Side-chain replacements in a minibinder against a DUF982 domain-containing protein

The target, taken from a DUF982 domain-containing protein: MENGPDKGFQQPVVISLDQGGEPIAVRNTRQATDLLLTQWPARRGPRHRDAVDACLKVLDGHRSTVDARNAFIEAAEEAGILVGESAH

The starting minibinder, 84 residues long: SVEKEVEEYEKEFRELEKKYGGADYDIRLRLKLFRHILKEFKEEIKSAKSEEAKKELFKEFKKKFKRFLKYLRQELKELEKEEQ

In silico complex, binder last:
Amino acid sequence: MENGPDKGFQQPVVISLDQGGEPIAVRNTRQATDLLLTQWPARRGPRHRDAVDACLKVLDGHRSTVDARNAFIEAAEEAGILVGESAH
Amino acid sequence: SVEKEVEEYEKEFRELEKKYGGADYDIRLRLKLFRHILKEFKEEIKSAKSEEAKKELFKEFKKKFKRFLKYLRQELKELEKEEQ
Repeated sequence: MENGPDKGFQQPVVISLDQGGEPIAVRNTRQATDLLLTQWPARRGPRHRDAVDACLKVLDGHRSTVDARNAFIEAAEEAGILVGESAH
Repeated sequence: SVEKEVEEYEKEFRELEKKYGGADYDIRLRLKLFRHILKEFKEEIKSAKSEEAKKELFKEFKKKFKRFLKYLRQELKELEKEEQ
């Protein structure tokens, strides 16, 4: 088990929090973790839980950032804040 | 010093973990994930090149900790409503 450096996403995920509408490009698991834990909209669901779990597993060195990125996208869709993903 | 203040925040975080260690799975998961944020912050402090850099890192960490506490409290209230 390794405590590695911050795990980068291959492509950023763009979200818009409900605070003025400016897009945020989420580029790595650490940034996703911060948003999920400290800035996420009040409504939460199972996709948010899945994303928190995926991010934890990436930071523990047991999962790839692809898994965390996909889970984060689904959580953002659930919360209605997803603006864009790869190829935008 | 920044290091002493960081130790006090780490102590506060550990008290949160102790207080909510028997809480719902969602609460425990959030605490585990925030522990990674804390661990990374401690490494950043160790690697900082100046006292000014340490103070800036600590300022950002304090904002994250305050926001984390706010959102943790909101989650706890939501779970209380679901249980009742």

The site was a mostly helical surface of the target, where hydrophobic Leu37, Val52, Leu56 and Leu59 lay among charged residues, including Arg30, Asp34, Arg49, Asp53, Asp60 and the loop residue Arg44. The binder met it with its second and third helices. All structures and outcomes described here came from computation, and none was measured. A script chose the replacements and made each design from the best one so far, called the reference.

The first design changed binder Arg30 to Tyr, Leu33 to Gln and Glu40 to Asn. Its predicted engagement with the target faded sharply. Leu33 had nestled among target Thr33, Leu37, Val52, Cys55 and Leu56, binder Arg30 had rested on target Leu37, and Glu40 had formed a salt bridge with the target's Arg30. The variant could not be placed reliably. A polar amide on that hydrophobic patch was a plausible cause, but the replacements were not tested separately.

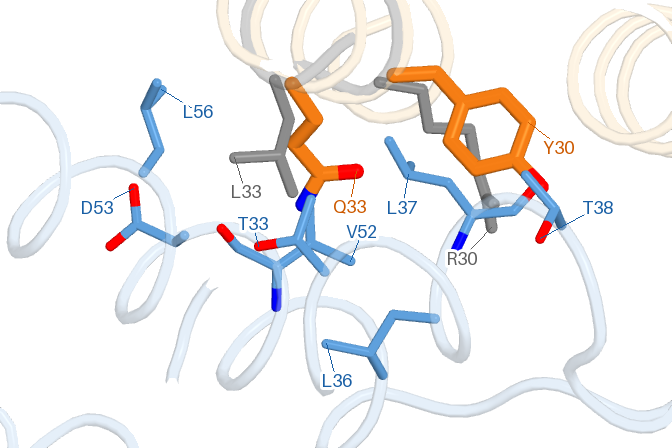
Binder Leu33 to Gln and Arg30 to Tyr laid onto the earlier pose, with old side chains gray, new ones orange and target residues, including Thr33, Leu37, Val52 and Leu56, blue. Each close-up shows one of several predicted models, with close polar atoms joined by dashes; only those that persist from model to model count as bonds in the text.

Where binder Phe68 was changed to Ile, modelled affinity slipped. The ring, on the third helix, had only grazed target Leu37 and Thr38, and the variant had no dependable pose. So light a contact did not explain the loss.

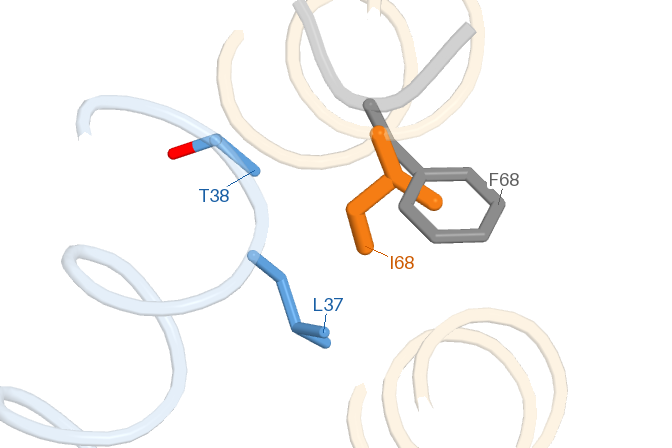
Binder Phe68 to Ile laid onto the earlier pose, beside target Leu37 and Thr38.

Changing binder Glu75 to Leu severely compromised predicted affinity. Glu75 had made no lasting contact with the target, and the variant's placement was uncertain, so the contacts offered no explanation. The starting design remained the reference.

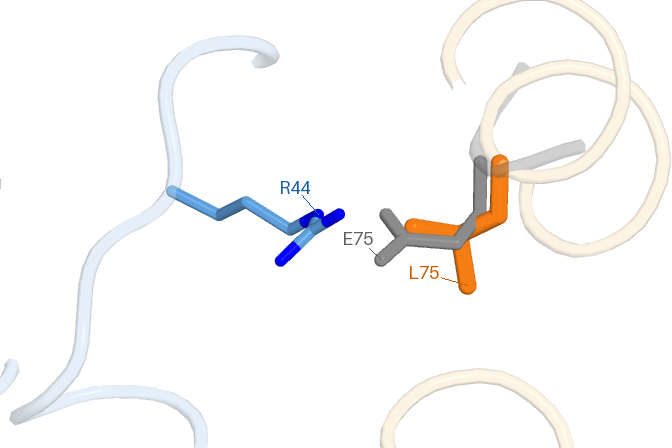
Binder Glu75 to Leu laid onto the earlier pose, with target Arg44.

Leu29 to Asp, on the binder's second helix, yielded a design expected to grip the target much more firmly. Leucine had lain against target Val52 and Asp53, whereas aspartate touched Leu56 and sat near the like charge of Asp53. Elsewhere, binder Glu40 stopped packing against target Arg30. These contacts did not readily account for the gain, although relief from leucine's bulk may have outweighed the repulsion. This design became the reference.

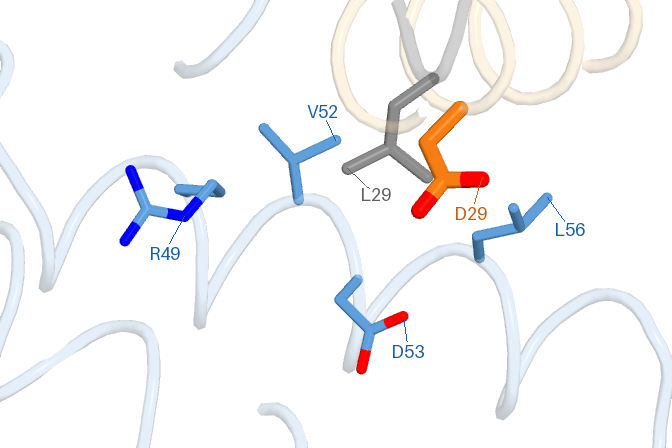
Binder Leu29 to Asp, with target Arg49, Val52, Asp53 and Leu56.

With binder Arg67 changed to Gly, computed binding went down. Arginine had leaned on target Thr38 and hydrogen-bonded to its backbone, while glycine scarcely reached Leu37 and Thr38. A new contact between binder Tyr71 and target His48 apparently did not compensate. Glycine's flexibility may also have loosened the third helix.

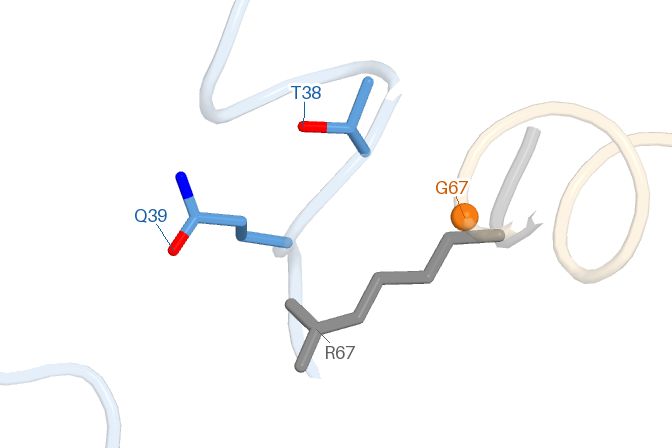
Binder Arg67 to Gly, with target Thr38 and Gln39.

Introducing Leu33 to Val, His36 to Val and Phe68 to Met into the binder greatly lowered its predicted affinity. In the reference, Leu33 covered the hydrophobic patch, His36 touched target Leu59 and hydrogen-bonded to Asp60, and Phe68 rested on target Leu37. No trustworthy pose emerged for the variant. Valine's shorter reach and lack of a polar group could have mattered, but no single replacement could be blamed.

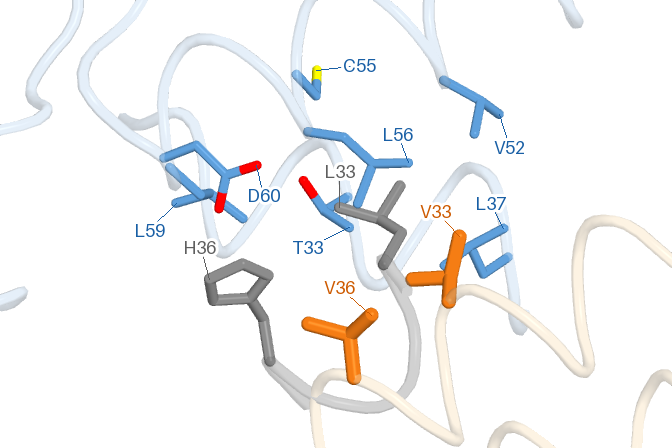
Binder Leu33 to Val and His36 to Val, with target residues including Leu37, Leu56, Leu59 and Asp60.

When binder Arg67 was changed to Gln, modelled engagement remained about steady. Glutamine still lay against target Thr38 but lacked the hydrogen bond to its backbone, which suggested that neither that bond nor the positive charge was essential. The reference kept Arg67.

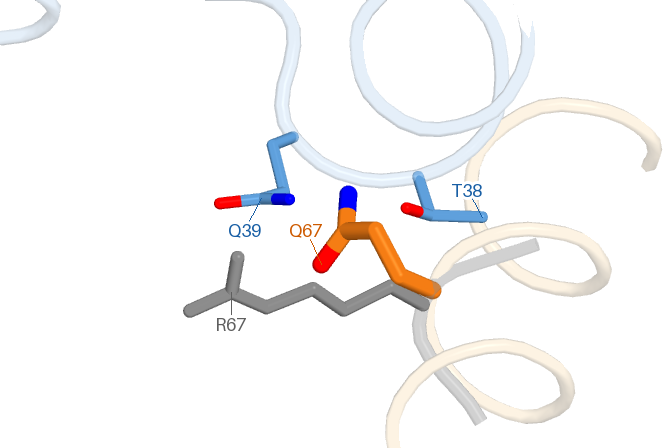
Binder Arg67 to Gln, with target Thr38 and Gln39.

Where binder Asp29 was changed to Ala, predicted affinity climbed. Alanine only brushed target Val52 and Leu56, but it removed the negative charge beside Asp53 and is well suited to a helix, either of which may have helped. Elsewhere, binder Tyr25 gained contact with target Asp53, binder Arg30 reached target Val52, and binder Glu75 formed a salt bridge with target Arg49. Ala29 was carried forward in the new reference.

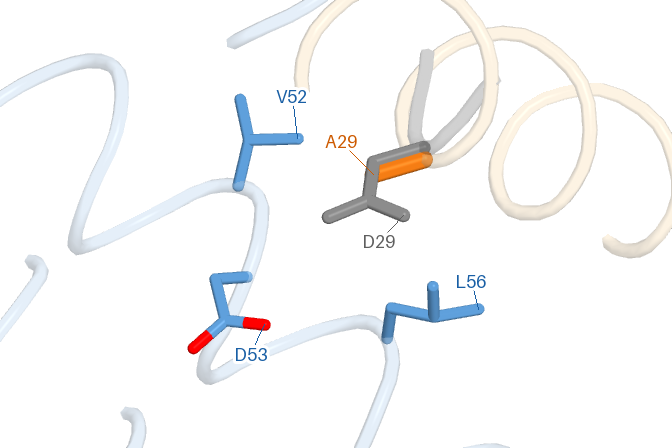
Binder Asp29 to Ala, with target Val52, Asp53 and Leu56.

Binder Arg67 to Gly, now made alongside Ala29, badly compromised computed affinity. The arginine's packing against target Thr38 again gave way to glancing contact with Leu37 and Thr38. A loss on both backgrounds supported the inference that this position needed a side chain.

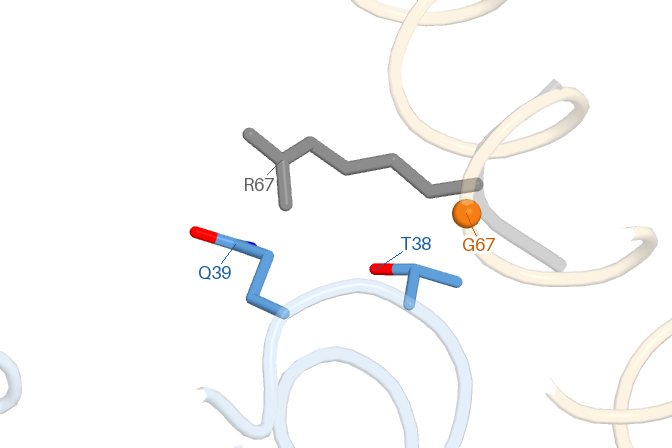
Binder Arg67 to Gly in the Ala29 design, with target Thr38 and Gln39.

Lys32 to Arg yielded a binder predicted to hold the target about as firmly as the reference did. Both side chains lay on target Leu56, and arginine added a salt bridge to Asp60. Surface salt bridges often contribute little because water competes for both partners, which may have applied here. The reference was unchanged.

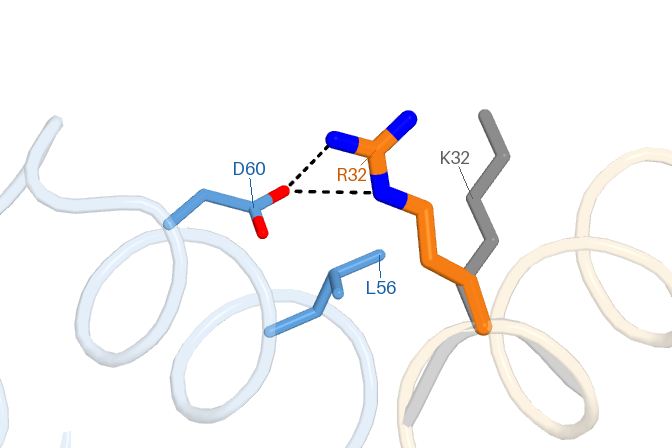
Binder Lys32 to Arg, with target Leu56 and Asp60.

For the design combining binder Leu33 to Thr, Glu40 to Phe and Phe68 to Leu, expected binding went down steeply. The old residues had supplied, respectively, the packing on the hydrophobic patch, a salt bridge with target Arg30 and contact with target Leu37. How the variant sat was unresolved. Every design that replaced Leu33 fared much worse, which pointed toward that leucine, though each carried other replacements too.

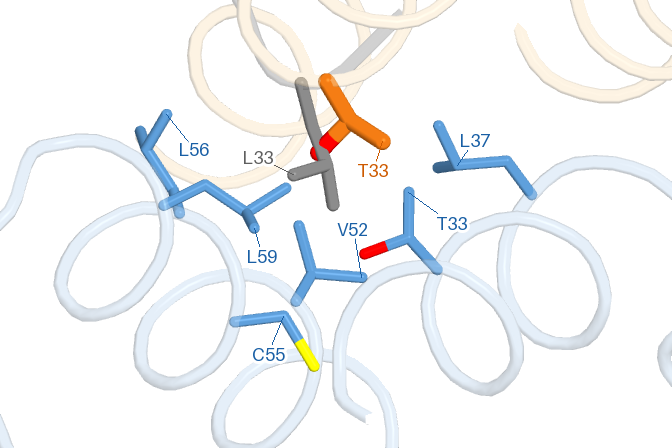
Binder Leu33 to Thr laid onto the earlier pose, with target Thr33, Leu37, Val52, Cys55, Leu56 and Leu59.

Introducing Asp26 to Asn into the binder lowered its modelled affinity by a wide margin. Aspartate had rested against the oppositely charged target Arg49, whereas asparagine found no steady partner and the binder shifted. Binder Tyr25 traded its hydrogen bond to target Asp53 for one to the backbone of Arg49, settling against Arg49 and Val52. Binder Arg30 lost its hydrogen bond to target His48 and its contact with Val52. Contact between position 26 and target Arg49 may therefore have helped hold the pose.

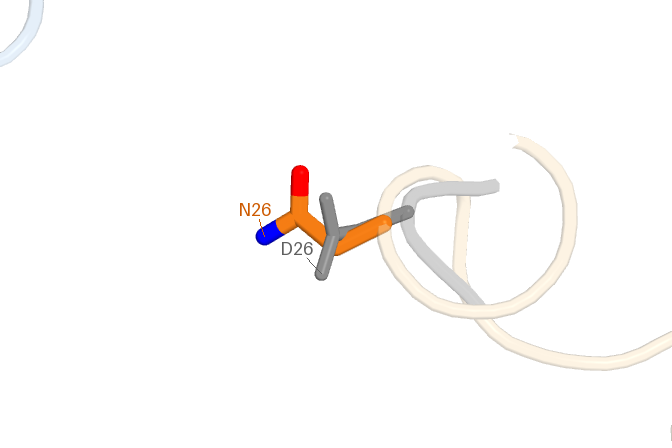
Binder Asp26 to Asn, with the old binder laid onto the new pose and no target residue near enough to draw.

Another design changed binder Asp26 to Ser, Arg30 to Ser and Lys32 to Arg. Its predicted engagement with the target intensified. Ser26 kept the contact with target Arg49, so a negative charge there seemed dispensable in this setting, and Arg32 stayed on target Leu56. Ser30 only skimmed target Leu37 and Val52, giving up the arginine's packing and its hydrogen bond to His48. Binder Tyr71 left target Thr38 and the backbone of Trp40 and met His48, while binder Glu75 gained a salt bridge with target Arg44. Shrinking binder residue 30 may have allowed this rearrangement, but its effect was not isolated. All three replacements entered the reference.

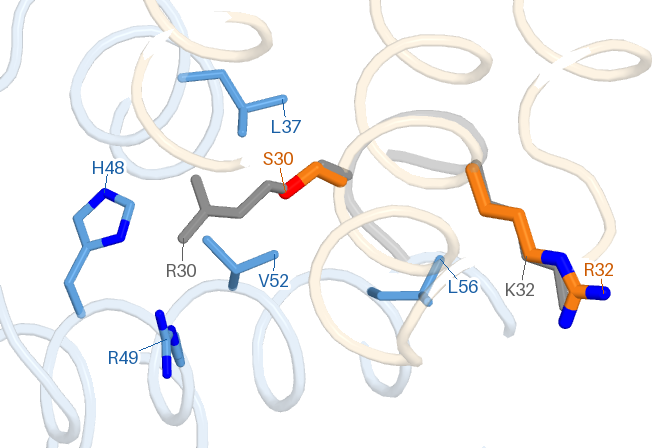
Binder Arg30 to Ser and Lys32 to Arg, with target Leu37, His48, Arg49, Val52 and Leu56.

Where binder Arg67 was changed to Leu, computed affinity fell sharply. Leucine still touched target Thr38, but the salt bridge from binder Glu75 to target Arg44 disappeared. Taken with the glutamine and glycine results, this suggested that touching Thr38 was not enough, and that the position preferred a long side chain with a polar end.

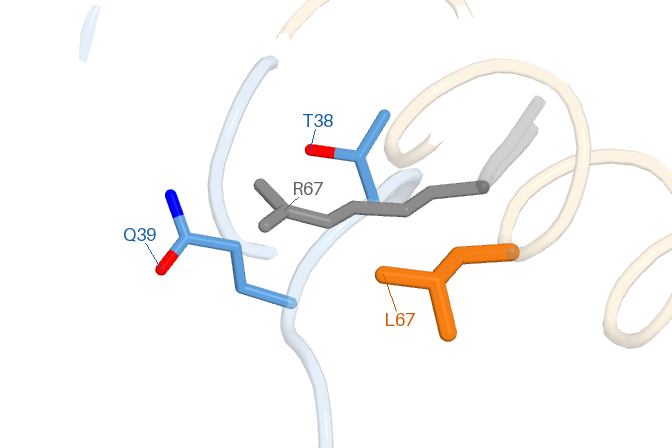
Binder Arg67 to Leu, with target Thr38 and Gln39.

Changing binder Glu40 to Gln spared predicted affinity, leaving it about level. In this reference the glutamate made only faint contact with target Arg30, as did the glutamine, so removing the charge probably cost little. Glu40 was retained.

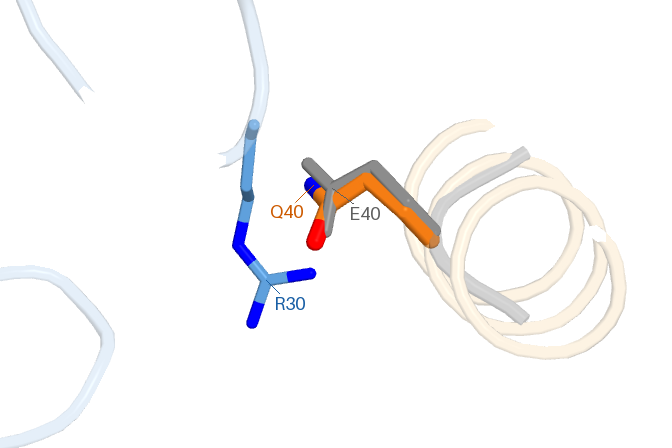
Binder Glu40 to Gln, with target Arg30.

Ser30 to Ala yielded a binder expected to grip about as firmly as the reference. Both small side chains hardly reached target Leu37 and Val52, implying that the serine hydroxyl added little. The replacement was not adopted.

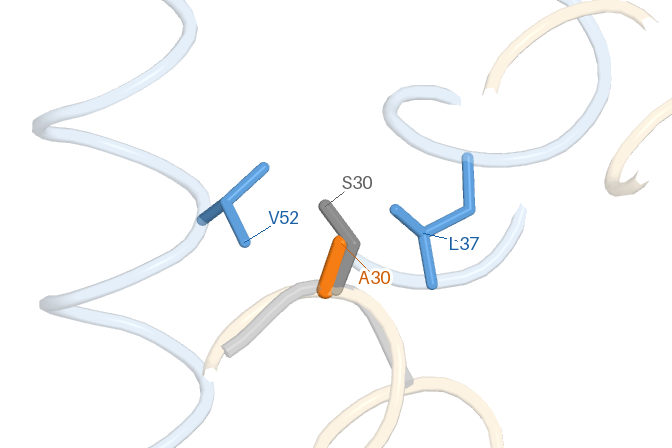
Binder Ser30 to Ala, with target Leu37 and Val52.

The best design overall carried Asp26 to Ser, Leu29 to Ala, Arg30 to Ser and Lys32 to Arg. It was predicted to bind far better than the starting design, and its interface was modelled with confidence.

Its sequence: SVEKEVEEYEKEFRELEKKYGGADYSIRASLRLFRHILKEFKEEIKSAKSEEAKKELFKEFKKKFKRFLKYLRQELKELEKEEQ

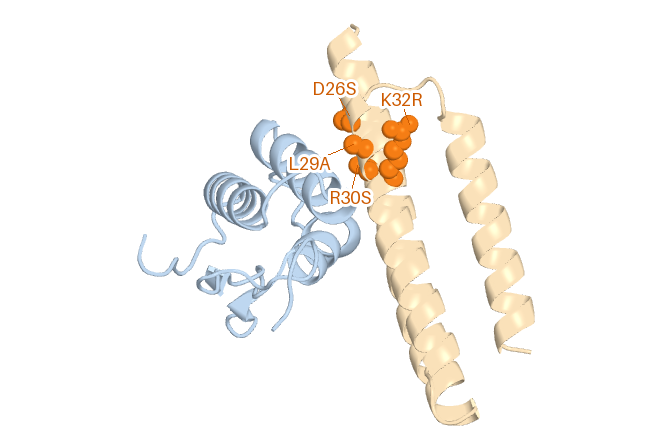
The whole final complex, with the target pale blue, the binder pale orange and the side chains that differ from the start as orange spheres.

The predictions favored a hydrophobic center on the binder, with Leu33 on the target patch around Leu37, Val52 and Leu56, Phe34 and Phe68 on target Leu37, and Ile37 on target Thr33. Around it, polar binder residues matched the target's charges: Tyr25 with Asp53, His36 with Asp60, Lys64 with Asp34, Gln74 with Arg44, Glu75 with Arg44 and Arg49, and Glu82 with Arg49. Binder Tyr71 lay across target Leu37, Arg44 and His48. Many of these positions were never varied, so their roles rested on the modelled structure alone.

Among the binder positions that were varied, the predictions favored a small, uncharged residue at 29, serine or alanine at 30 in the final background, and a residue at 26 that stayed against target Arg49. Lysine or arginine served at 32, glutamate or glutamine at 40, and arginine or glutamine at 67. They disfavored glycine or leucine at 67 and, on the backgrounds tested, asparagine at 26, isoleucine at 68, leucine at 75 and every combination that put a shorter or more polar side chain in place of Leu33.